# Mutations in a nanobody modelled against the bacillibactin transport regulator

A phenylalanine on one of its helices is the most distinctive residue of the site considered here on the bacillibactin transport regulator from Eubacteriales. The binder is a 114-residue nanobody (VHH). All structures and binding changes below are computational predictions, not experimental observations.

Target sequence, possibly one domain of the protein: MQITPAYLSSLFKKCRDQNISNFITDVRIDAACQLLKNTALSLKIISTQVGYSNQYYFSACFKKKTGMTPSAYREQLS

Starting nanobody: QVQLVETGGGLVQPGGSLRLSCTASGFIFSLYGMTWYRQAPGKQRELVAVIRSDGSRTNYTDSVRGRFTISRDNTKNMVYLQMNSLKPEDTAVYYCNVIANNSWGQGTQVTVSS

Predicted complex (target, then binder):
Amino acid sequence: MQITPAYLSSLFKKCRDQNISNFITDVRIDAACQLLKNTALSLKIISTQVGYSNQYYFSACFKKKTGMTPSAYREQLS
Amino acid sequence: QVQLVETGGGLVQPGGSLRLSCTASGFIFSLYGMTWYRQAPGKQRELVAVIRSDGSRTNYTDSVRGRFTISRDNTKNMVYLQMNSLKPEDTAVYYCNVIANNSWGQGTQVTVSS
Repeated sequence: MQITPAYLSSLFKKCRDQNISNFITDVRIDAACQLLKNTALSLKIISTQVGYSNQYYFSACFKKKTGMTPSAYREQLS
Repeated sequence: QVQLVETGGGLVQPGGSLRLSCTASGFIFSLYGMTWYRQAPGKQRELVAVIRSDGSRTNYTDSVRGRFTISRDNTKNMVYLQMNSLKPEDTAVYYCNVIANNSWGQGTQVTVSS
């Protein structure tokens, strides 16, 4: 299945839900950053531990909130 | 295993106050945000409050904003919910949780009744 612009737009909208839902997303991404910094866990394991069942969705949310992919974030720290 | 123990619930009159406590273990508490949820009879569990891992930021559902205060003590692995100006619609079982965890403690009953 090809990833369409509409599907990607839907993922970004879900990452930006307002009020308390958006704050929960911020808190999840903060935990992901700590795990990327402090462990060697795979991106799949990290995404599950911070509450995402879809790794593409996790990566989209992470990039939206931090400006870079989870793997780029980890590489920048090493 | 994540373990969550909620205490501090009880029966209180409208306009009263309660302070809930949650003891958390089985994970590195200081790395994760914490939440309070509540579930009234016949309703779905709803998010009430969220606090960032370092305690620096909080957020609340609109129905409790200005009345409830979430706080945490990372040296004691505790999270708290100060509930002021309680209303009958606040009657529920209250649960704490860590972000992304799908297991729940027994909760603590809060009943607001005249």

Residues are numbered sequentially along each chain, not by an antibody scheme. Mutations always refer to the binder.

In the starting model, that phenylalanine, target F23, is contacted by binder V50, R57 and N59 of CDR2. Binder V50 also meets target I24 and V27, while N59 meets I20 and framework L47 lies against I20 and I24. Binder R52 forms a salt bridge with target D30, to which binder S53 makes a hydrogen bond. In CDR1, L31 and Y32 rest on target Q34 and A31, respectively. In CDR3, I99 meets target V27, and A100 meets the target's own V50.

## T58F, N59M and A100G

The combination of T58F, N59M and A100G is predicted to be favorable for binding. In CDR2, F58 only grazes target F23, as threonine did. M59 keeps the asparagine's contacts with target I20 and F23 and adds N19; a flexible, nonpolar side chain plausibly suits this hydrophobic patch. In CDR3, G100 trades the alanine's packing against target V50 for light contact along target T48 to G51.

Elsewhere, binder D62 gains a salt bridge with target R16, and binder L47 loses contact with I24. No mutation can take individual credit, and all three are carried forward as the best design so far.

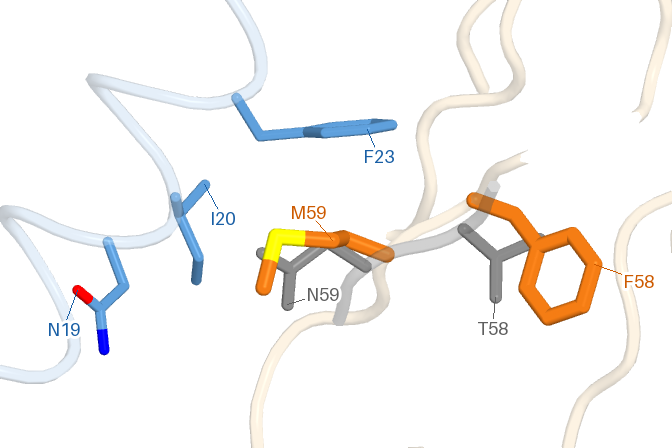
N59M and T58F near target N19, I20 and F23, with old side chains in gray, new ones in orange and target residues in blue. Only one of the repeated predictions is pictured each time, with dashes for its possible hydrogen bonds; only those that persist from model to model count as bonds in the text.

## R57L

Assuming the binder acquires R57L, the complex is expected to be less stable. In the best design so far, R57 of CDR2 lies against target F23 and forms a salt bridge with target D26. Leucine offers a hydrophobic surface but lacks arginine's reach and charge, which may account for the decline. The mutant cannot be placed reliably on the target, and R57 stays.

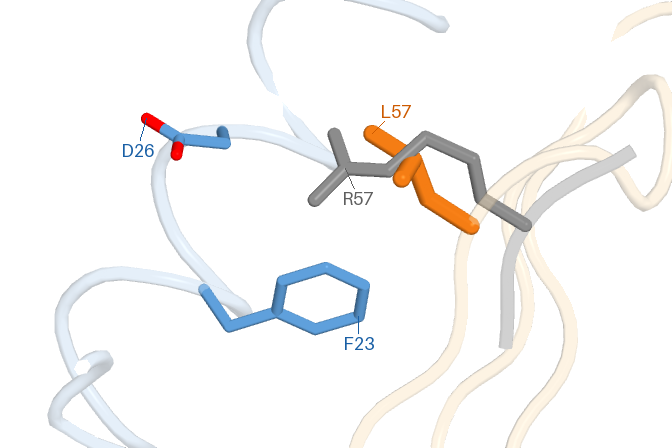
R57L beside target F23 and D26.

## G33Y

Introduced into the best design so far, G33Y impairs predicted binding. G33 of CDR1 just brushes target V27, and the tyrosine mutant has no dependable binding geometry. A large ring may not fit where the loop approaches the helix, or the loop may need glycine's backbone freedom. Glycine is retained.

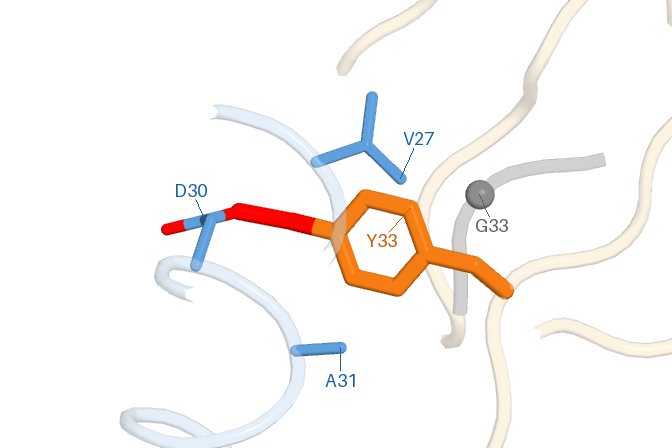
G33Y with target V27, D30 and A31.

## R57W

Computed affinity after R57W stands far below that of the best design so far. Tryptophan could in principle stack on target F23, but it cannot replace the arginine's salt bridge to D26, and its rigid rings may be hard to accommodate. The model finds no convincing arrangement for this mutant, which is dropped.

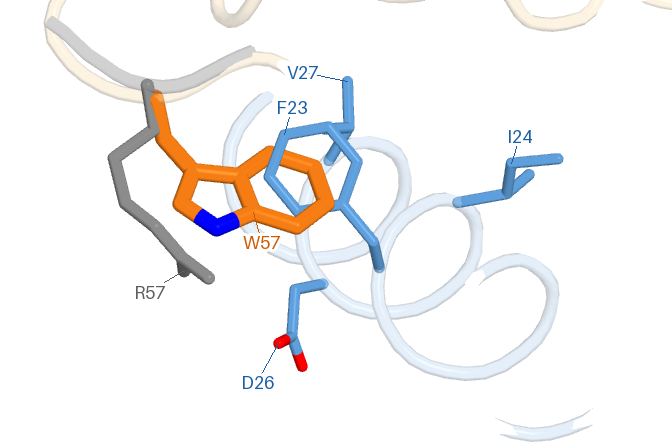
R57W, overlaid on the earlier design's pose, with target F23, I24, D26 and V27.

## Y32D

Following Y32D, predicted affinity decreases sharply relative to the best design so far. Y32 of CDR1 covers target A31 and, in that design, hydrogen-bonds to target Q49. Aspartate is probably too short to do both, and it would put a charge against a nonpolar spot. The mutant's position on the target is uncertain, and tyrosine is kept.

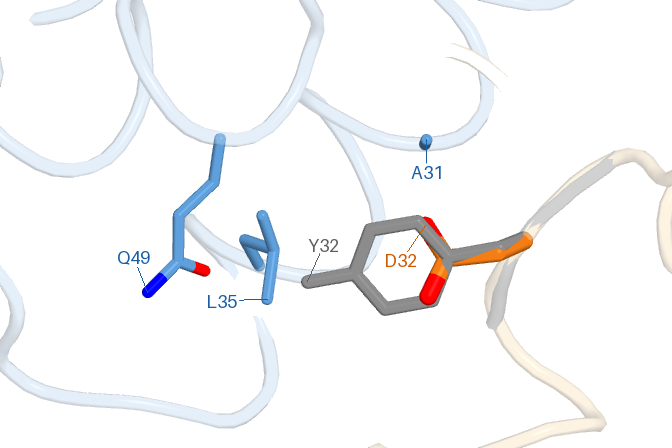
Y32D, superimposed on the earlier design's pose, with target A31, L35 and Q49.

## V50M, S53K and F58W

If we introduce V50M, S53K and F58W together, the model predicts much looser binding. Before these CDR2 mutations, binder V50 sits against target F23 and I24, S53 no longer has a persistent target contact, and F58 skims F23. All three replacements are larger, so crowding is a possible cause. With three simultaneous changes and no trustworthy model of the complex, the loss cannot be assigned to any one, and none is kept.

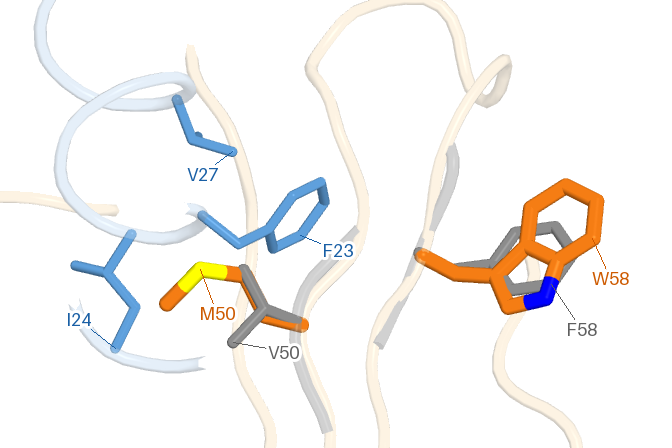
V50M and F58W, placed on the earlier design's pose, with target F23, I24 and V27.

## S53G

S53G is predicted to be roughly neutral for binding. Neither serine nor glycine holds a lasting contact with the target from this CDR2 position. The hydrogen bond to target D30 in the starting model is already absent, so removing the side chain apparently costs little. The best design so far keeps S53.

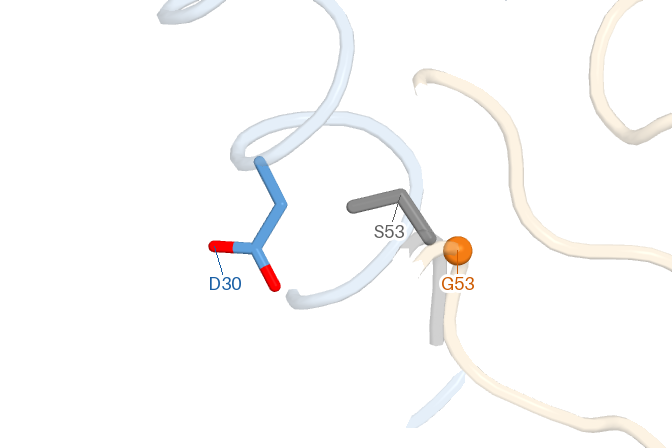
S53G near target D30.

## I51Y

With I51Y in the binder, the modelled complex is much less stable. I51 of CDR2 makes no consistent contact with the target and the mutant has no reliable placement, so contacts do not explain the result. This position usually faces into the nanobody fold, where a tyrosine could disturb the support for neighboring V50 and R52. Isoleucine remains.

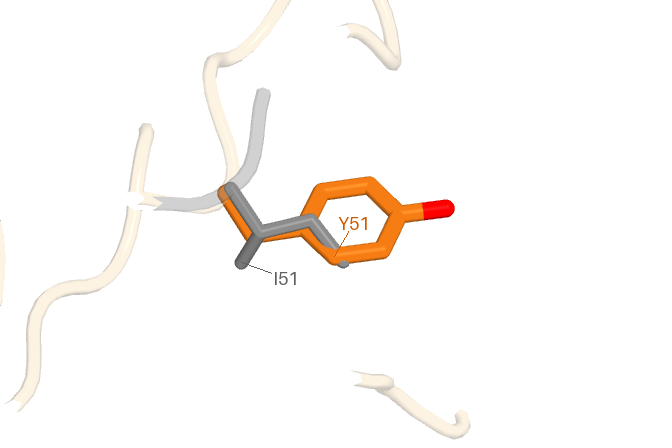
I51Y, overlaid on the earlier design's pose, with no target residue close enough to be drawn.

## I99M

Swapped into the best design so far, I99M severely impairs computed binding. I99 of CDR3 nestles against target V27 and R28, whereas the methionine mutant yields no well-defined complex. Methionine is also hydrophobic, but it is longer and unbranched, which suggests that shape matters here as well as nonpolar character. The mutation is not adopted.

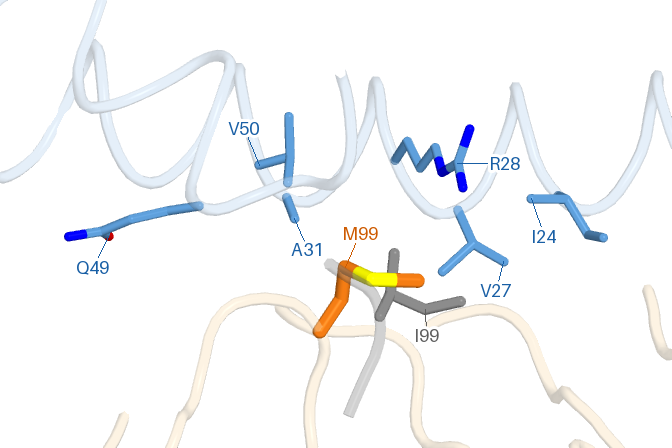
I99M among target I24, V27, R28, A31, Q49 and V50.

## L31S

Predicted affinity after L31S stands about level with that of the best design so far. Serine contacts target Q34 from CDR1 just as leucine does. The leucine's extra hydrocarbon therefore seems to contribute little against this polar residue. L31 stays in place.

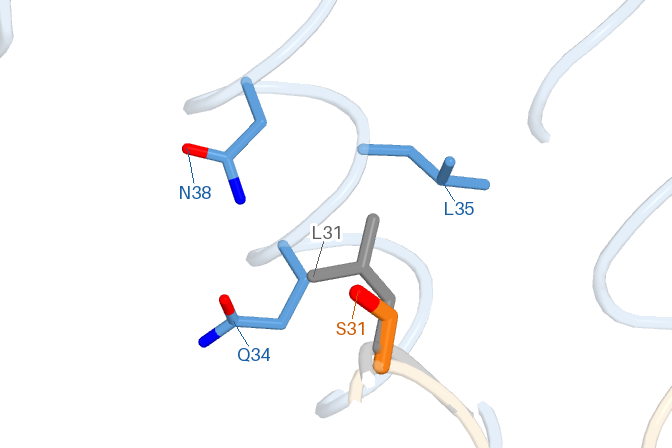
L31S facing target Q34, L35 and N38.

## F58L

Relative to the best design so far, expected affinity decreases steeply following F58L. F58 has only marginal contact with target F23, which does not explain so large an effect, and the leucine mutant cannot be positioned with confidence. The residue may influence how CDR2 presents its neighbors R57 and M59, although the starting design accommodates threonine here. Phenylalanine is retained.

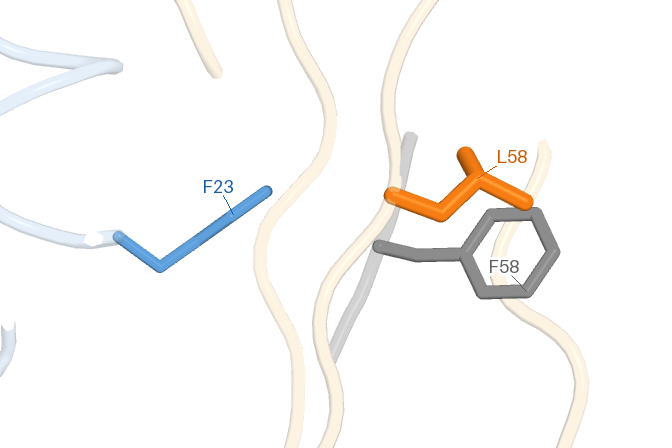
F58L near target F23.

## R57V

If we introduce R57V, the prediction is for far looser binding. Short, uncharged valine is unlikely to reproduce either the arginine's packing along target F23 or its pairing with D26. As with leucine and tryptophan, no credible binding arrangement emerges, and R57 is kept.

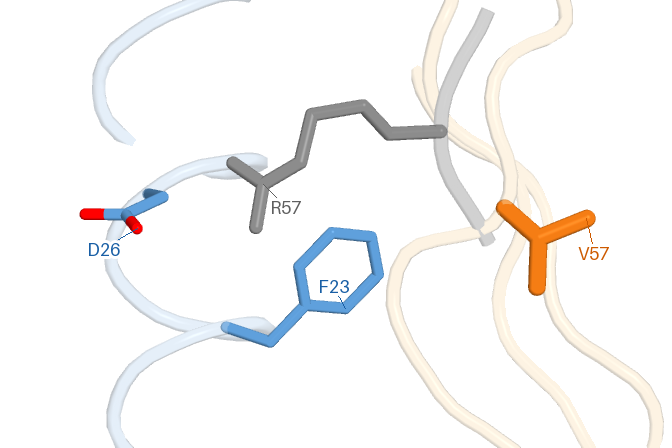
R57V, superimposed on the earlier design's pose, with target F23 and D26.

## G100L

G100L is computed to be strongly unfavorable for binding. G100 of CDR3 lightly touches target T48, Q49, V50 and G51, where a helix ends in a loop. Alanine fits here in the starting model, but leucine probably needs more room than this close approach allows. Its placement on the target is unresolved, and glycine stays.

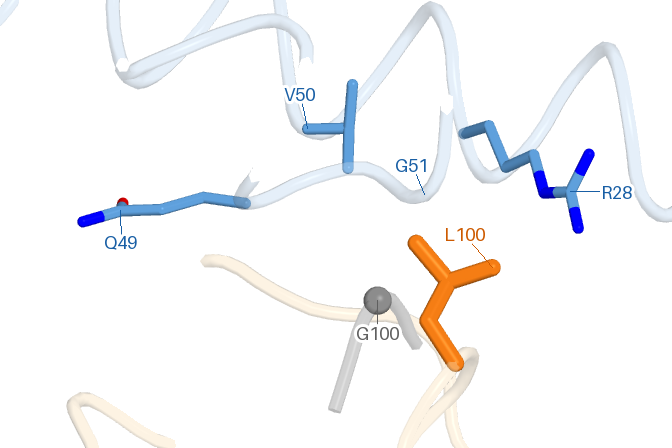
G100L with target R28, Q49, V50 and G51.

## I99V

Assuming the binder acquires I99V, the complex is predicted to be more stable. Valine contacts the same target residues as isoleucine, V27 and R28, so no new partner accounts for the gain. Taken with I99M, the result suggests a tight space that favors a compact, β-branched side chain. V99 is carried forward into the best design so far.

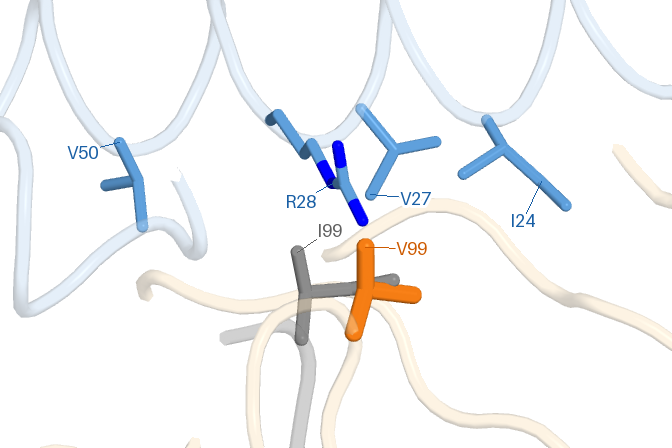
I99V among target I24, V27, R28 and V50.

## R57Y

Placed in the best design so far, R57Y greatly impairs modelled binding. In this V99 background, R57 still lies against target F23, but its salt bridge to D26 is no longer evident. Loss of that bridge is thus unlikely to be the whole explanation for this position. Arginine's long, flexible chain and its charge beside the aromatic ring may both matter. The tyrosine mutant has no dependable docked position and is set aside.

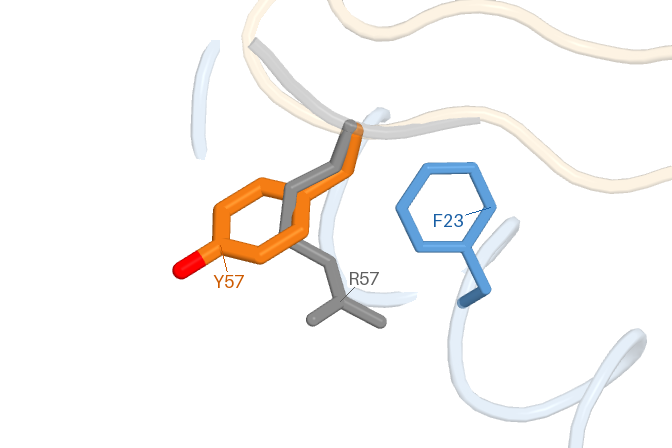
R57Y, placed on the earlier design's pose, with target F23.

## L31W

Predicted affinity after L31W stands far above that of the best design so far. Where leucine reaches only target Q34, tryptophan also contacts L35 and N38. Its broad indole ring appears to cover more of the helix, including a nonpolar residue that neither leucine nor serine engages. This would explain why shrinking the side chain changes little while enlarging it helps. W31 is carried forward.

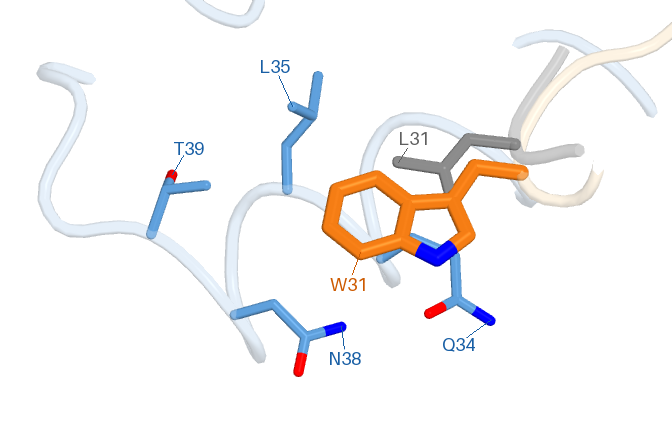
L31W with target Q34, L35, N38 and T39.

## The resulting design and the target's preferences

The best design overall carries L31W, T58F, N59M, I99V and A100G. It has a confidently modelled interface and is predicted to bind far better than the starting nanobody.

Final sequence: QVQLVETGGGLVQPGGSLRLSCTASGFIFSWYGMTWYRQAPGKQRELVAVIRSDGSRFMYTDSVRGRFTISRDNTKNMVYLQMNSLKPEDTAVYYCNVVGNNSWGQGTQVTVSS

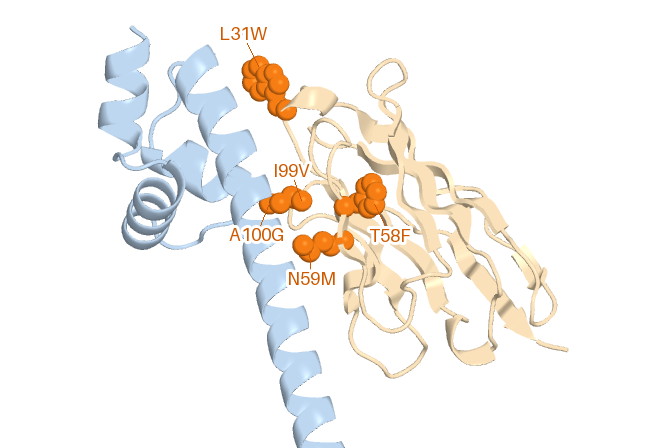
The whole final complex, with the target in pale blue, the binder in pale orange and side chains that differ from the start as orange spheres.

The predictions favor nonpolar coverage of the target's helical face. Binder V50 lies on target F23 and I24, and M59 on N19, I20 and F23, although neither position is tested alone. Arginine is preferred at binder position 57, against F23, over every replacement tried. Further along the face, the model favors compact valine at position 99 against target V27 and R28, tyrosine at 32 over target A31, and tryptophan at 31 across target Q34, L35 and N38.

Salt bridges accompany this packing, from binder R52 to target D30 and from binder D62 to target R16. Binder R65 also lies near R16, a like-charge pairing whose effect is untested.

The predictions argue against bulky side chains at binder positions 33 and 100, methionine at 99 and aspartate at 32. They also favor keeping I51 and F58 despite their minimal contact with the target, whereas position 53 tolerates either serine or glycine.